The target is a DUF1499 domain-containing protein from an unclassified Curtobacterium.

Target sequence: MRSSPWPSPASDEVEFRASAVLDVRRADEPVEALGARAIREALARPGWTHVVADQPWLYADDNEGRVLEALYEDCGICVNLTRFLLSTGSVIVDLQMRASVRDRFRVESLFEMIAGSLSVQEDR

Starting nanobody, numbered sequentially along the chain: EVQVVESGGGLVQPGGSLRLSCAASGFTYDSDYYNLAWYRQAPGNQHERVAIINERGRTAYPDSVKGRFTISRDNAKNTGYLQMNSLKSEDTAVYYCARLPLGLLRGGLYQYWGQGTQVTVSS

This is the structural model for those sequences.
């Protein structure tokens, strides 16, 4: 079992499992639109959401994109979402990392290592 | 407390050069994993990113400054630089250095900005 978003009733357990999810899809929009789309998606969540940052990021191999940070509520728990978005011109790579704000420090080195390894090489 | 201080601005004639510096200090976590960017803002305009450099030294520039501006960084000194050559009146702006870490270490961290340094290109 890779992960389960719903292992137990969240209100009684007061725990949020940290996760990193990688999605790769065909590019269907210009790279300039990635940040705005990510903001719209974050704000479309039920409940409150606060977009904390939307910033440019230069990834390996000169791939440009965005990094989005948001805080949102999931069953009474404040969750930090950090979303790394890049485009190679043909694919969009979307790495979504989540942790409760309370636990974020404990997993930070792991998340940094995962994010720092993000690379897409085409035409090699 | 994290601090970012820009310096090196001034008045220069068209065609001249300036080198801006961006000194950062006060981080409790010593990591080279961040991007560094220079932005500029003229009165009445939105911020424009004019250079970005990642942890591996790769760089990107918009067409408006490509070939004229060069960003670099010295990780040992926690300092970034922007070399600006062939300056034009359109380059007049306040220049800001932004350190773009992951938000991981500071919980919901923002880009760190200094107060900026004024660059004026005028004859």
């Amino acid at each position: 079992m890779r992960s389960s978003p719903w292992p137990s009733p969240a209100s009684d357990e007061v725990e949020f499992r940290a996760s990193a999810v990688l999605d790769v899809r065909r590019a269907d929009e210009p790279v300039e639109a990635l940040g705005a789309r990510a903001i719209r998606e974050a704000l479309a969540r039920p409940g409150w959401t606060h977009v904390v940052a939307d910033q440019p990021w230069l990834y390996a191999d000169d791939n440009e994109g965005r990094v989005l940070e948001a805080l949102y509520e999931d069953c009474g728990i404040c969750v930090n979402l950090t979303r790394f978005l890049l485009s190679t011109g043909s694919v969009i790579v979307d790495l979504q990392m989540r942790a409760s704000v309370r636990d974020r420090f404990r997993v930070e080195s792991l998340f940094e290592m995962i994010a720092g390894s993000l690379s897409v090489q085409e035409d090699r | 407390e994290v601090q970012v201080v820009e310096s090196g601005g001034g008045l220069v004639q068209p065609g001249g050069s300036l080198r801006l510096s961006c000194a950062a200090s006060g981080f409790t976590y010593d990591s080279d994993y961040y991007n560094l960017a220079w932005y500029r803002q003229a009165p009445g305009n939105q911020h424009e990113r004019v250079a970005i450099i990642n942890e591996r030294g790769r760089t990107a520039y918009p067409d408006s400054v490509k070939g004229r501006f060069t960003i670099s960084r010295d990780n040992a000194k926690n300092t970034g630089y922007l070399q600006m050559n062939s300056l034009k009146s359109e380059d007049t702006a306040v220049y800001y250095c932004a350190r773009l870490p992951l938000g991981l270490l500071r919980g919901g961290l923002y880009q760190y900005w200094g107060q900026g340094t004024q660059v004026t290109v005028s004859s």

Every structure and every change in binding described here is computed, not measured.

## Y110G

The Y110G variant is predicted to form a tighter complex than the starting design. In the binder's CDR3 loop, Tyr110 rests against target Val52. Glycine gives up that contact, while binder Leu104 gains one with target Asn80, so removing the ring may let the loop settle differently. This variant becomes the template for the next substitutions.

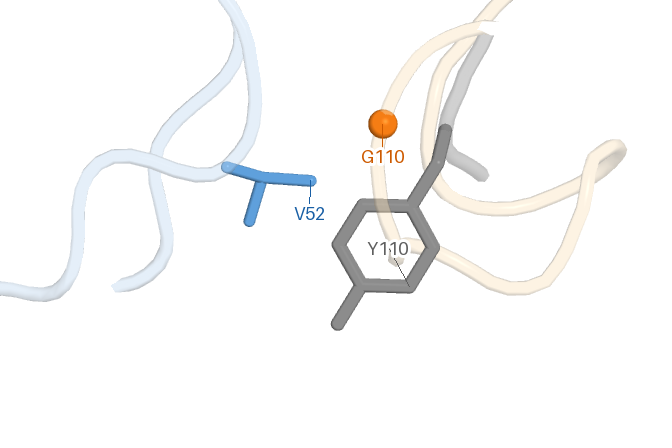
Y110G near Val52, with the old side chain in gray, the new in orange and target residues in blue. Only one of the repeated predictions is pictured each time, with dashes for its possible hydrogen bonds; the discussion ignores those that don't recur across predictions.

## R56H and P101G

Within the binder, R56H and P101G leave predicted affinity about the same. Histidine keeps arginine's hydrogen bond to the backbone of target Gly116. Position 101 bonds to target Gln55 through its own backbone, which glycine can also do. The template stays.

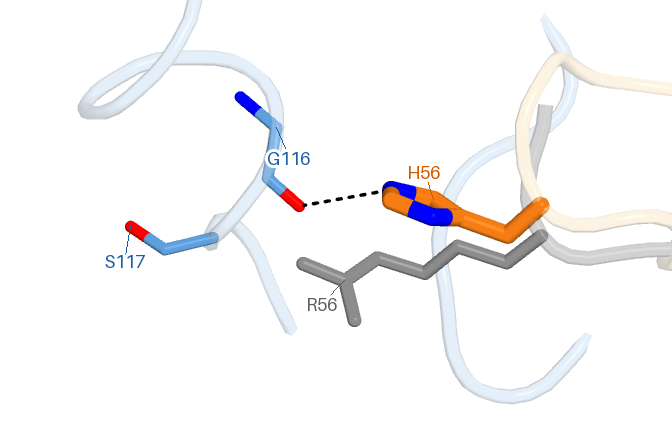
R56H beside target Gly116 and Ser117.

## Y29K, N35F and N54M

The binder is altered by Y29K, N35F and N54M. Its modelled grip loosens sharply, leaving no reliable pose. In the template, binder Tyr29 only grazes target Glu108, but both asparagines hydrogen-bond to the backbone of target Leu58, and Asn54 also to that of Tyr59. Nonpolar replacements cannot supply those bonds, a plausible cause of the loss.

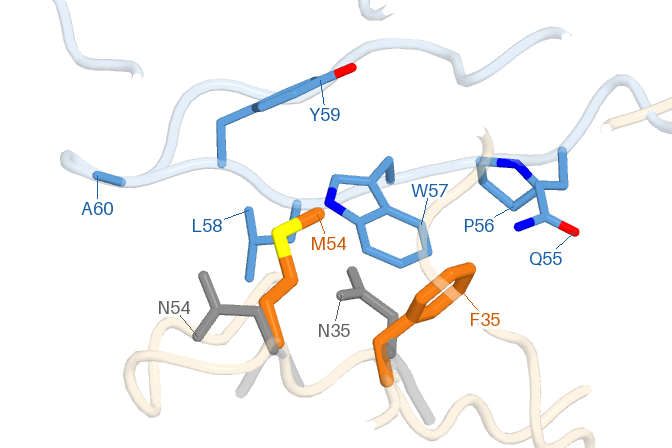
N54M and N35F, overlaid on the template's pose, along target Gln55 to Ala60.

## L102T and R106G

In our computational screen, L102T with R106G is predicted to weaken binding greatly, and the variant cannot be placed with confidence. Binder Leu102 normally leans on target Phe84, and Arg106 hydrogen-bonds to target Gln55. Either the lost hydrophobic bulk or the lost bond could be responsible.

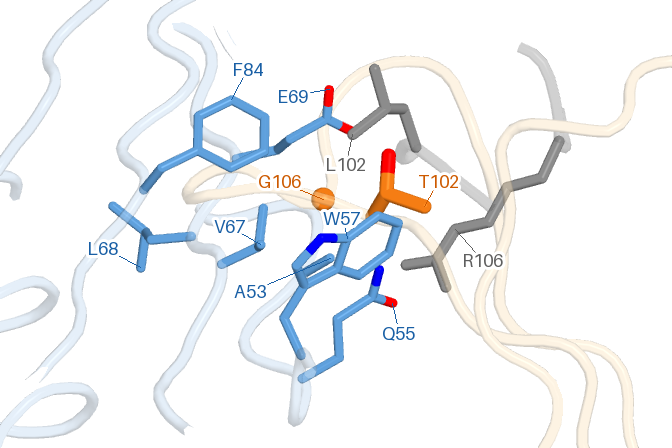
L102T and R106G, overlaid on the template's pose, near target Gln55, Trp57 and Phe84.

## G103I

According to the prediction, G103I binds about as well as the template and is not kept. A backbone hydrogen bond to target Glu69 gives way to contact with Glu112. Binder Arg106 gains a salt bridge to that same Glu112, while Leu104 trades target Asn80 for Glu69. The gains and losses seem to cancel.

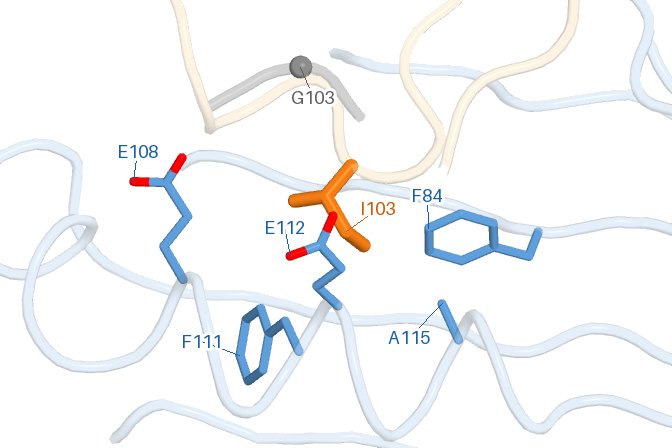
G103I near target Phe84, Phe111 and Glu112, with the template overlaid on the new pose.

## Y29V, L100G and L105R

The complex with the Y29V, L100G and L105R variant is predicted to be far weaker than the template's, with no dependable pose. Binder Leu105 lies against target Glu108, whereas Tyr29 and Leu100 make only glancing contacts. Glycine might make CDR3 too flexible, but the contacts alone do not explain so large a drop.

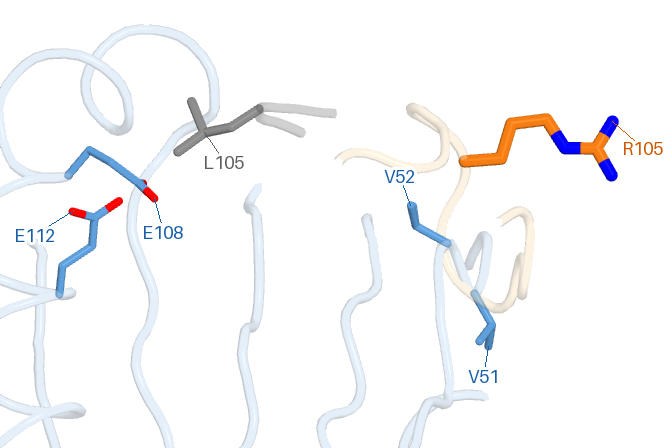
L105R, overlaid on the template's pose, near target Glu108 and Glu112.

## Y29G, Y33V and G103E

Together, Y29G, Y33V and G103E decrease the binder's predicted affinity. Val33 retains tyrosine's contacts with target Trp57 and Glu112, but Gly29 and Glu103 find no steady partner. Position 103 loses its backbone bond to target Glu69, and a negative charge may be unwelcome near that acid.

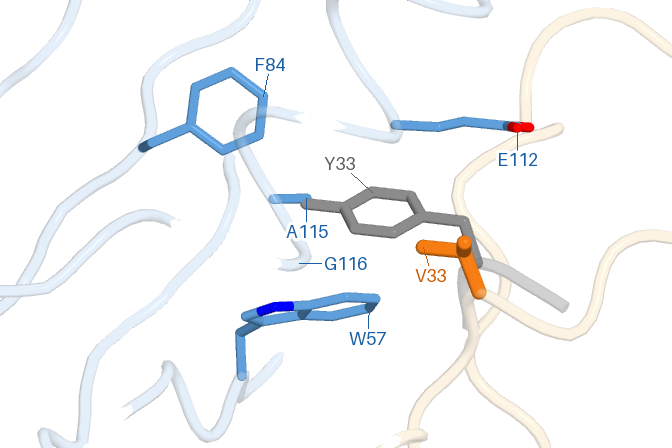
Y33V beside target Trp57 and Glu112.

## P101D, L104V and L105D

The binder receives P101D, L104V and L105D, and its modelled grip tightens. Asp101 keeps the backbone bond to target Gln55, position 104 moves from target Glu69 and Asn80 to Glu112, and Asp105 lets go of target Glu108.

Some other contacts disappear, including binder Leu102's with target Phe84, but binder Leu109 now settles against target Ala53, Gln55 and Val67. The benefit may come from this rearrangement of CDR3, though no single substitution can be credited. All three enter the template.

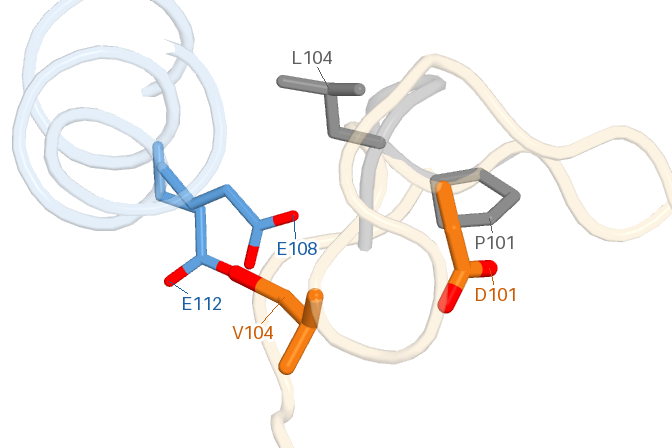
L104V and P101D with target Glu108 and Glu112, the previous template overlaid on the new pose.

## I52T, N54P and L102I

Our screen predicts that I52T, N54P and L102I weaken binding severely, and it finds no convincing pose. Binder Ile52 covers target Pro56 and Leu58, while Leu102 fits among target Trp57, Val67, Glu112 and Ala115. Both fits may suffer, and proline cannot reproduce Asn54's hydrogen bonds.

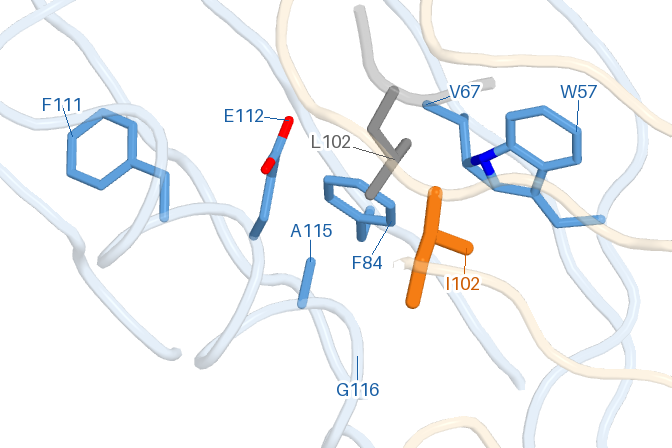
L102I among target Trp57, Val67, Glu112 and Ala115.

## A60Y and Q111F

The A60Y and Q111F variant is predicted to bind far worse than the template, and its placement is uncertain. Binder Ala60 sits against target Leu58, where tyrosine may be too large. Binder Gln111 hydrogen-bonds to target Gln55 and the backbone of Asp54, which a phenyl ring cannot do.

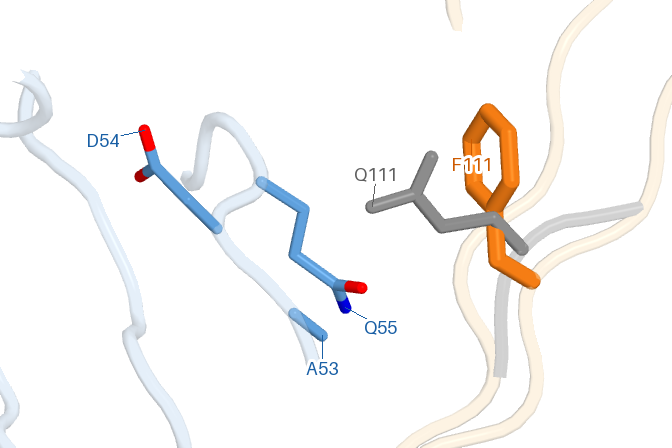
Q111F, overlaid on the template's pose, beside target Ala53, Asp54 and Gln55.

## S31R and N54T

With S31R and N54T, the computed complex is much less tight and has no trustworthy geometry. Binder Ser31 merely brushes target Glu112. Threonine is polar but shorter than Asn54 and may not reach the backbone of target Leu58 and Tyr59, although the bulky arginine could also contribute.

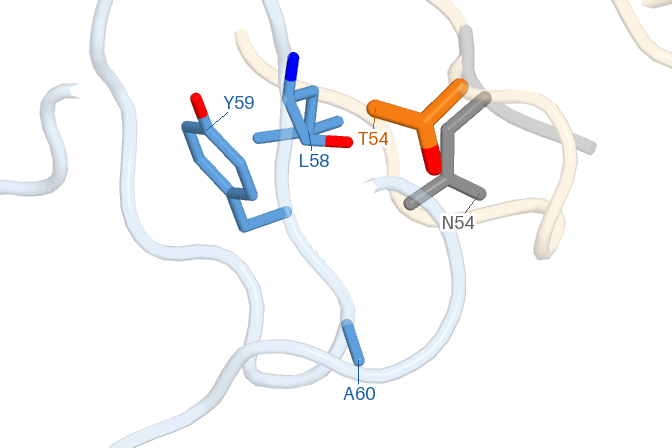
N54T, overlaid on the template's pose, beside target Leu58, Tyr59 and Ala60.

## Q111F

On its own, Q111F greatly decreases predicted affinity, again without a reliable pose. The damage therefore does not require A60Y. Glutamine's amide can both donate and accept hydrogen bonds, and its links to target Asp54 and Gln55 appear to matter more than any surface a ring could offer.

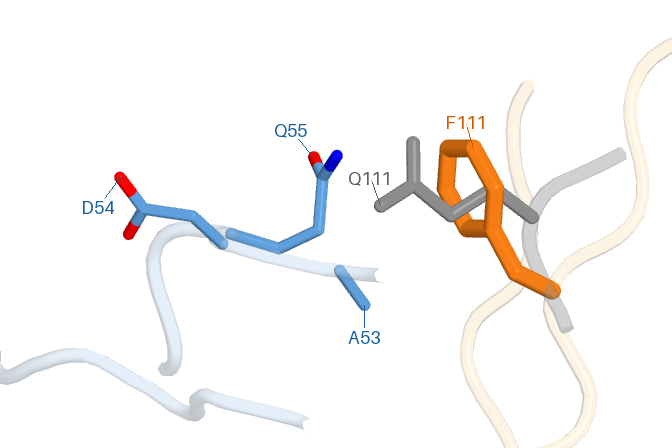
Q111F beside target Ala53, Asp54 and Gln55.

## S31N, V104I and G108P

The binder takes on S31N, V104I and G108P, and its predicted grip loosens. Position 31 stays marginal, Ile104 adds target Glu108 to its Glu112 contact, and Pro108 meets target Val52. However, binder Leu109 loses target Leu68, perhaps because the neighboring proline constrains the loop.

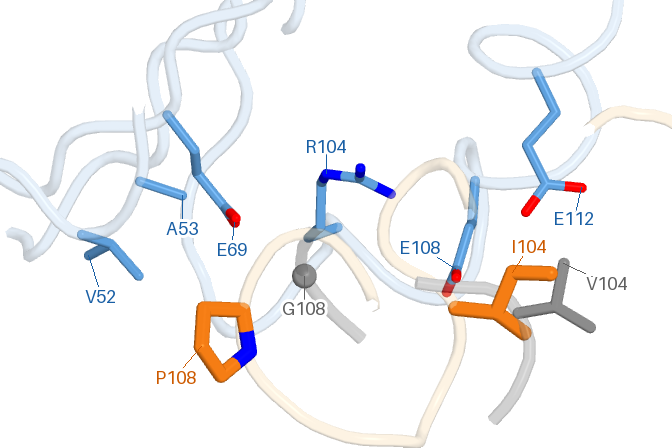
V104I and G108P with target Val52, Glu108 and Glu112.

## N54W

In the screen, N54W is predicted to weaken binding drastically, and no credible pose emerges. This isolates a position previously changed only in combination. Tryptophan probably both crowds the target strand and breaks the bonds to its Leu58 and Tyr59 backbone, consistent with the poor results of variants carrying methionine, proline or threonine here.

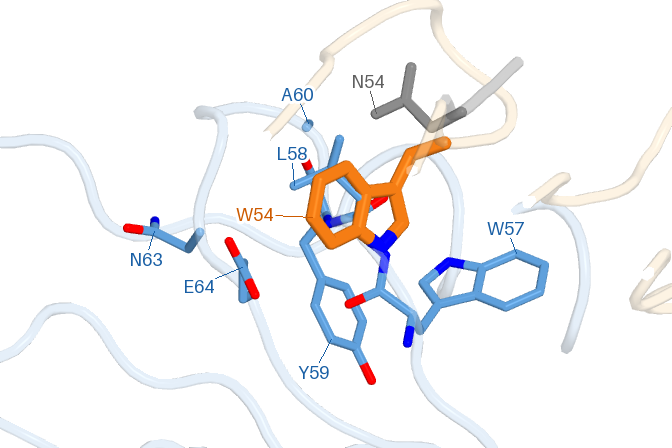
N54W, overlaid on the template's pose, near target Leu58, Tyr59 and Glu64.

## Y34D and V104I

According to the prediction, the Y34D and V104I variant binds better than the template and replaces it. Position 34 skims target Trp57 before and after, while the larger Ile104 spans target Glu108 and Glu112. Binder Tyr33 shifts from target Glu112 to Trp57 and Gly116, and Leu102 gains target Phe111. V104I fares worse alongside S31N and G108P, so its own contribution remains unclear.

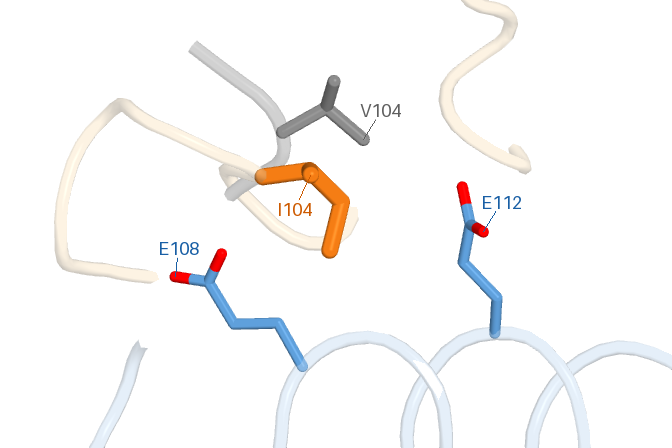
V104I against target Glu108 and Glu112.

## L100R and L102K

The complex with the L100R and L102K variant is predicted to be far looser, with no well-defined pose. Binder Leu100 contacts target Gln55 and Pro56, and Leu102 nestles among target Trp57, Phe111, Glu112 and Ala115. Despite the nearby glutamate, burying a charge in this largely hydrophobic patch is likely to be costly.

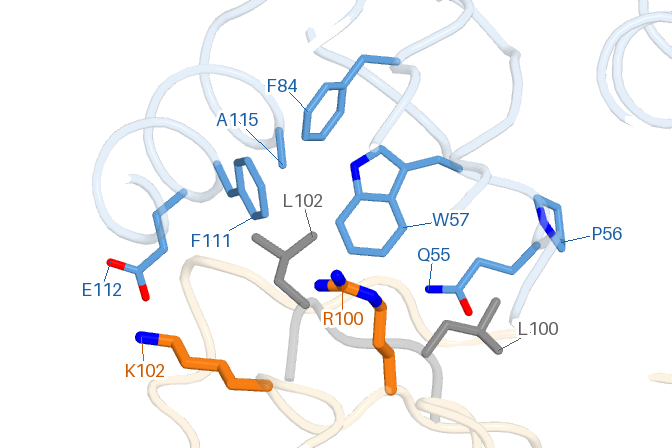
L102K and L100R, overlaid on the template's pose, near target Pro56, Trp57 and Phe111.

## I104Y and G110L

Within the binder, I104Y and G110L sharply decrease predicted affinity. Tyr104 adds contact with target Ser109 and a backbone hydrogen bond to Glu108, while Leu110, like glycine, hardly reaches target Gln55. Binder Asp101 and Leu102 lose their backbone bonds to target Gln55 and Arg104, respectively, suggesting that the added bulk displaces the loop.

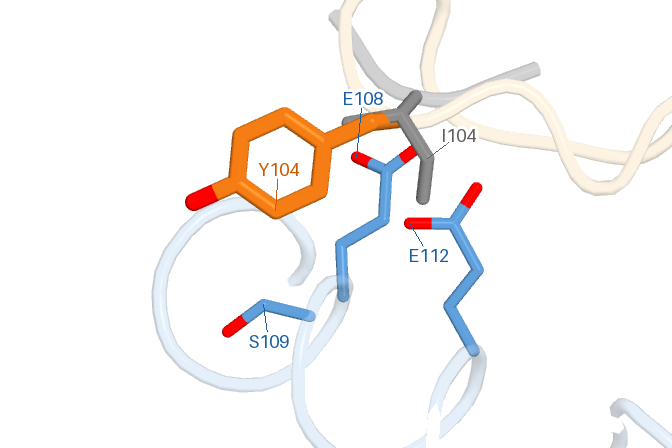
I104Y against target Glu108, Ser109 and Glu112.

## I104N, G108E and L109T

The binder is altered by I104N, G108E and L109T. Its modelled grip becomes much looser. Asn104 only brushes the glutamates that isoleucine covers, and the new Glu108 grazes the like-charged target Glu69. Thr109 hydrogen-bonds to Glu69 but gives up target Val67 and Leu68, and binder Leu102 loses target Arg104, Phe111 and Glu112. Polar side chains seem poor substitutes for this nonpolar packing.

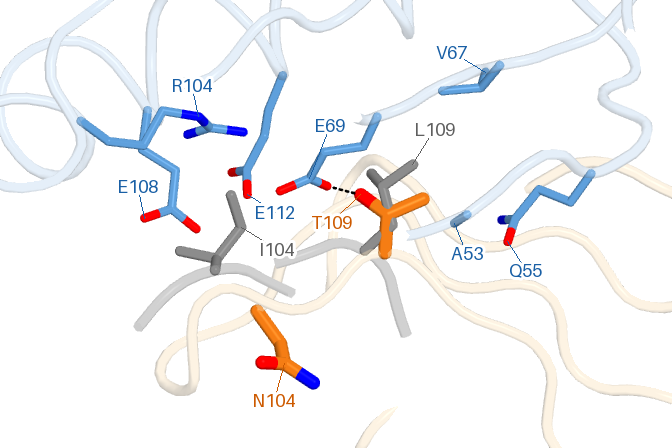
L109T and I104N with target Val67, Glu69, Glu108 and Glu112.

## The resulting design

The best design is the template reached with Y34D and V104I. It differs from the start by Y34D, P101D, L104I, L105D and Y110G, and is predicted to bind far better, with moderate confidence in its interface.

Final sequence: EVQVVESGGGLVQPGGSLRLSCAASGFTYDSDYDNLAWYRQAPGNQHERVAIINERGRTAYPDSVKGRFTISRDNAKNTGYLQMNSLKSEDTAVYYCARLDLGIDRGGLGQYWGQGTQVTVSS

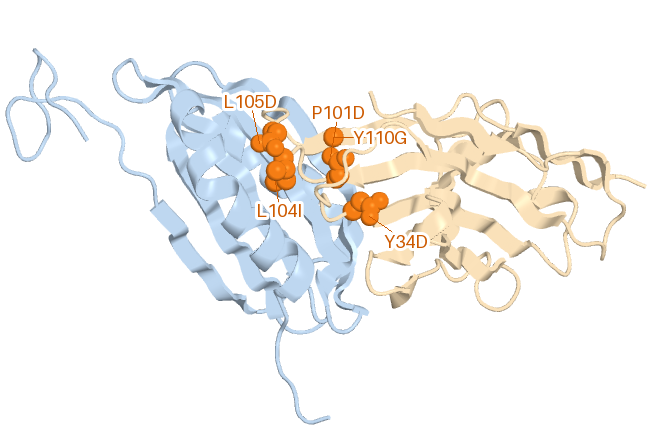
The final complex, with the target pale blue, the binder pale orange and side chains that differ from the start as orange spheres.

## What this target wants

Along the target's Asp54 to Tyr59 stretch, the predictions favor amide side chains that hydrogen-bond to the backbone. Single substitutions support binder Asn54 and Gln111, and Asn35 plays a similar role in the model. Binder Ile52, Ala60 and Leu100 supply nonpolar contact alongside them. Binder Arg49 and Arg58 form salt bridges to target Glu64 and Asp62, though no variant tests them.

In CDR3, the predictions favor aliphatic side chains: Leu102 between target Trp57 and the helix bearing Phe111, Ile104 across target Glu108 and Glu112, and Leu109 against target Ala53 and Val67. Binder position 110 does best as glycine.

They argue against replacing Asn54 or Gln111 with aromatic rings. More tentatively, since these substitutions come in groups, they disfavor polar or charged replacements for Leu102, Ile104 and Leu109, and extra bulk at binder positions 104 and 110.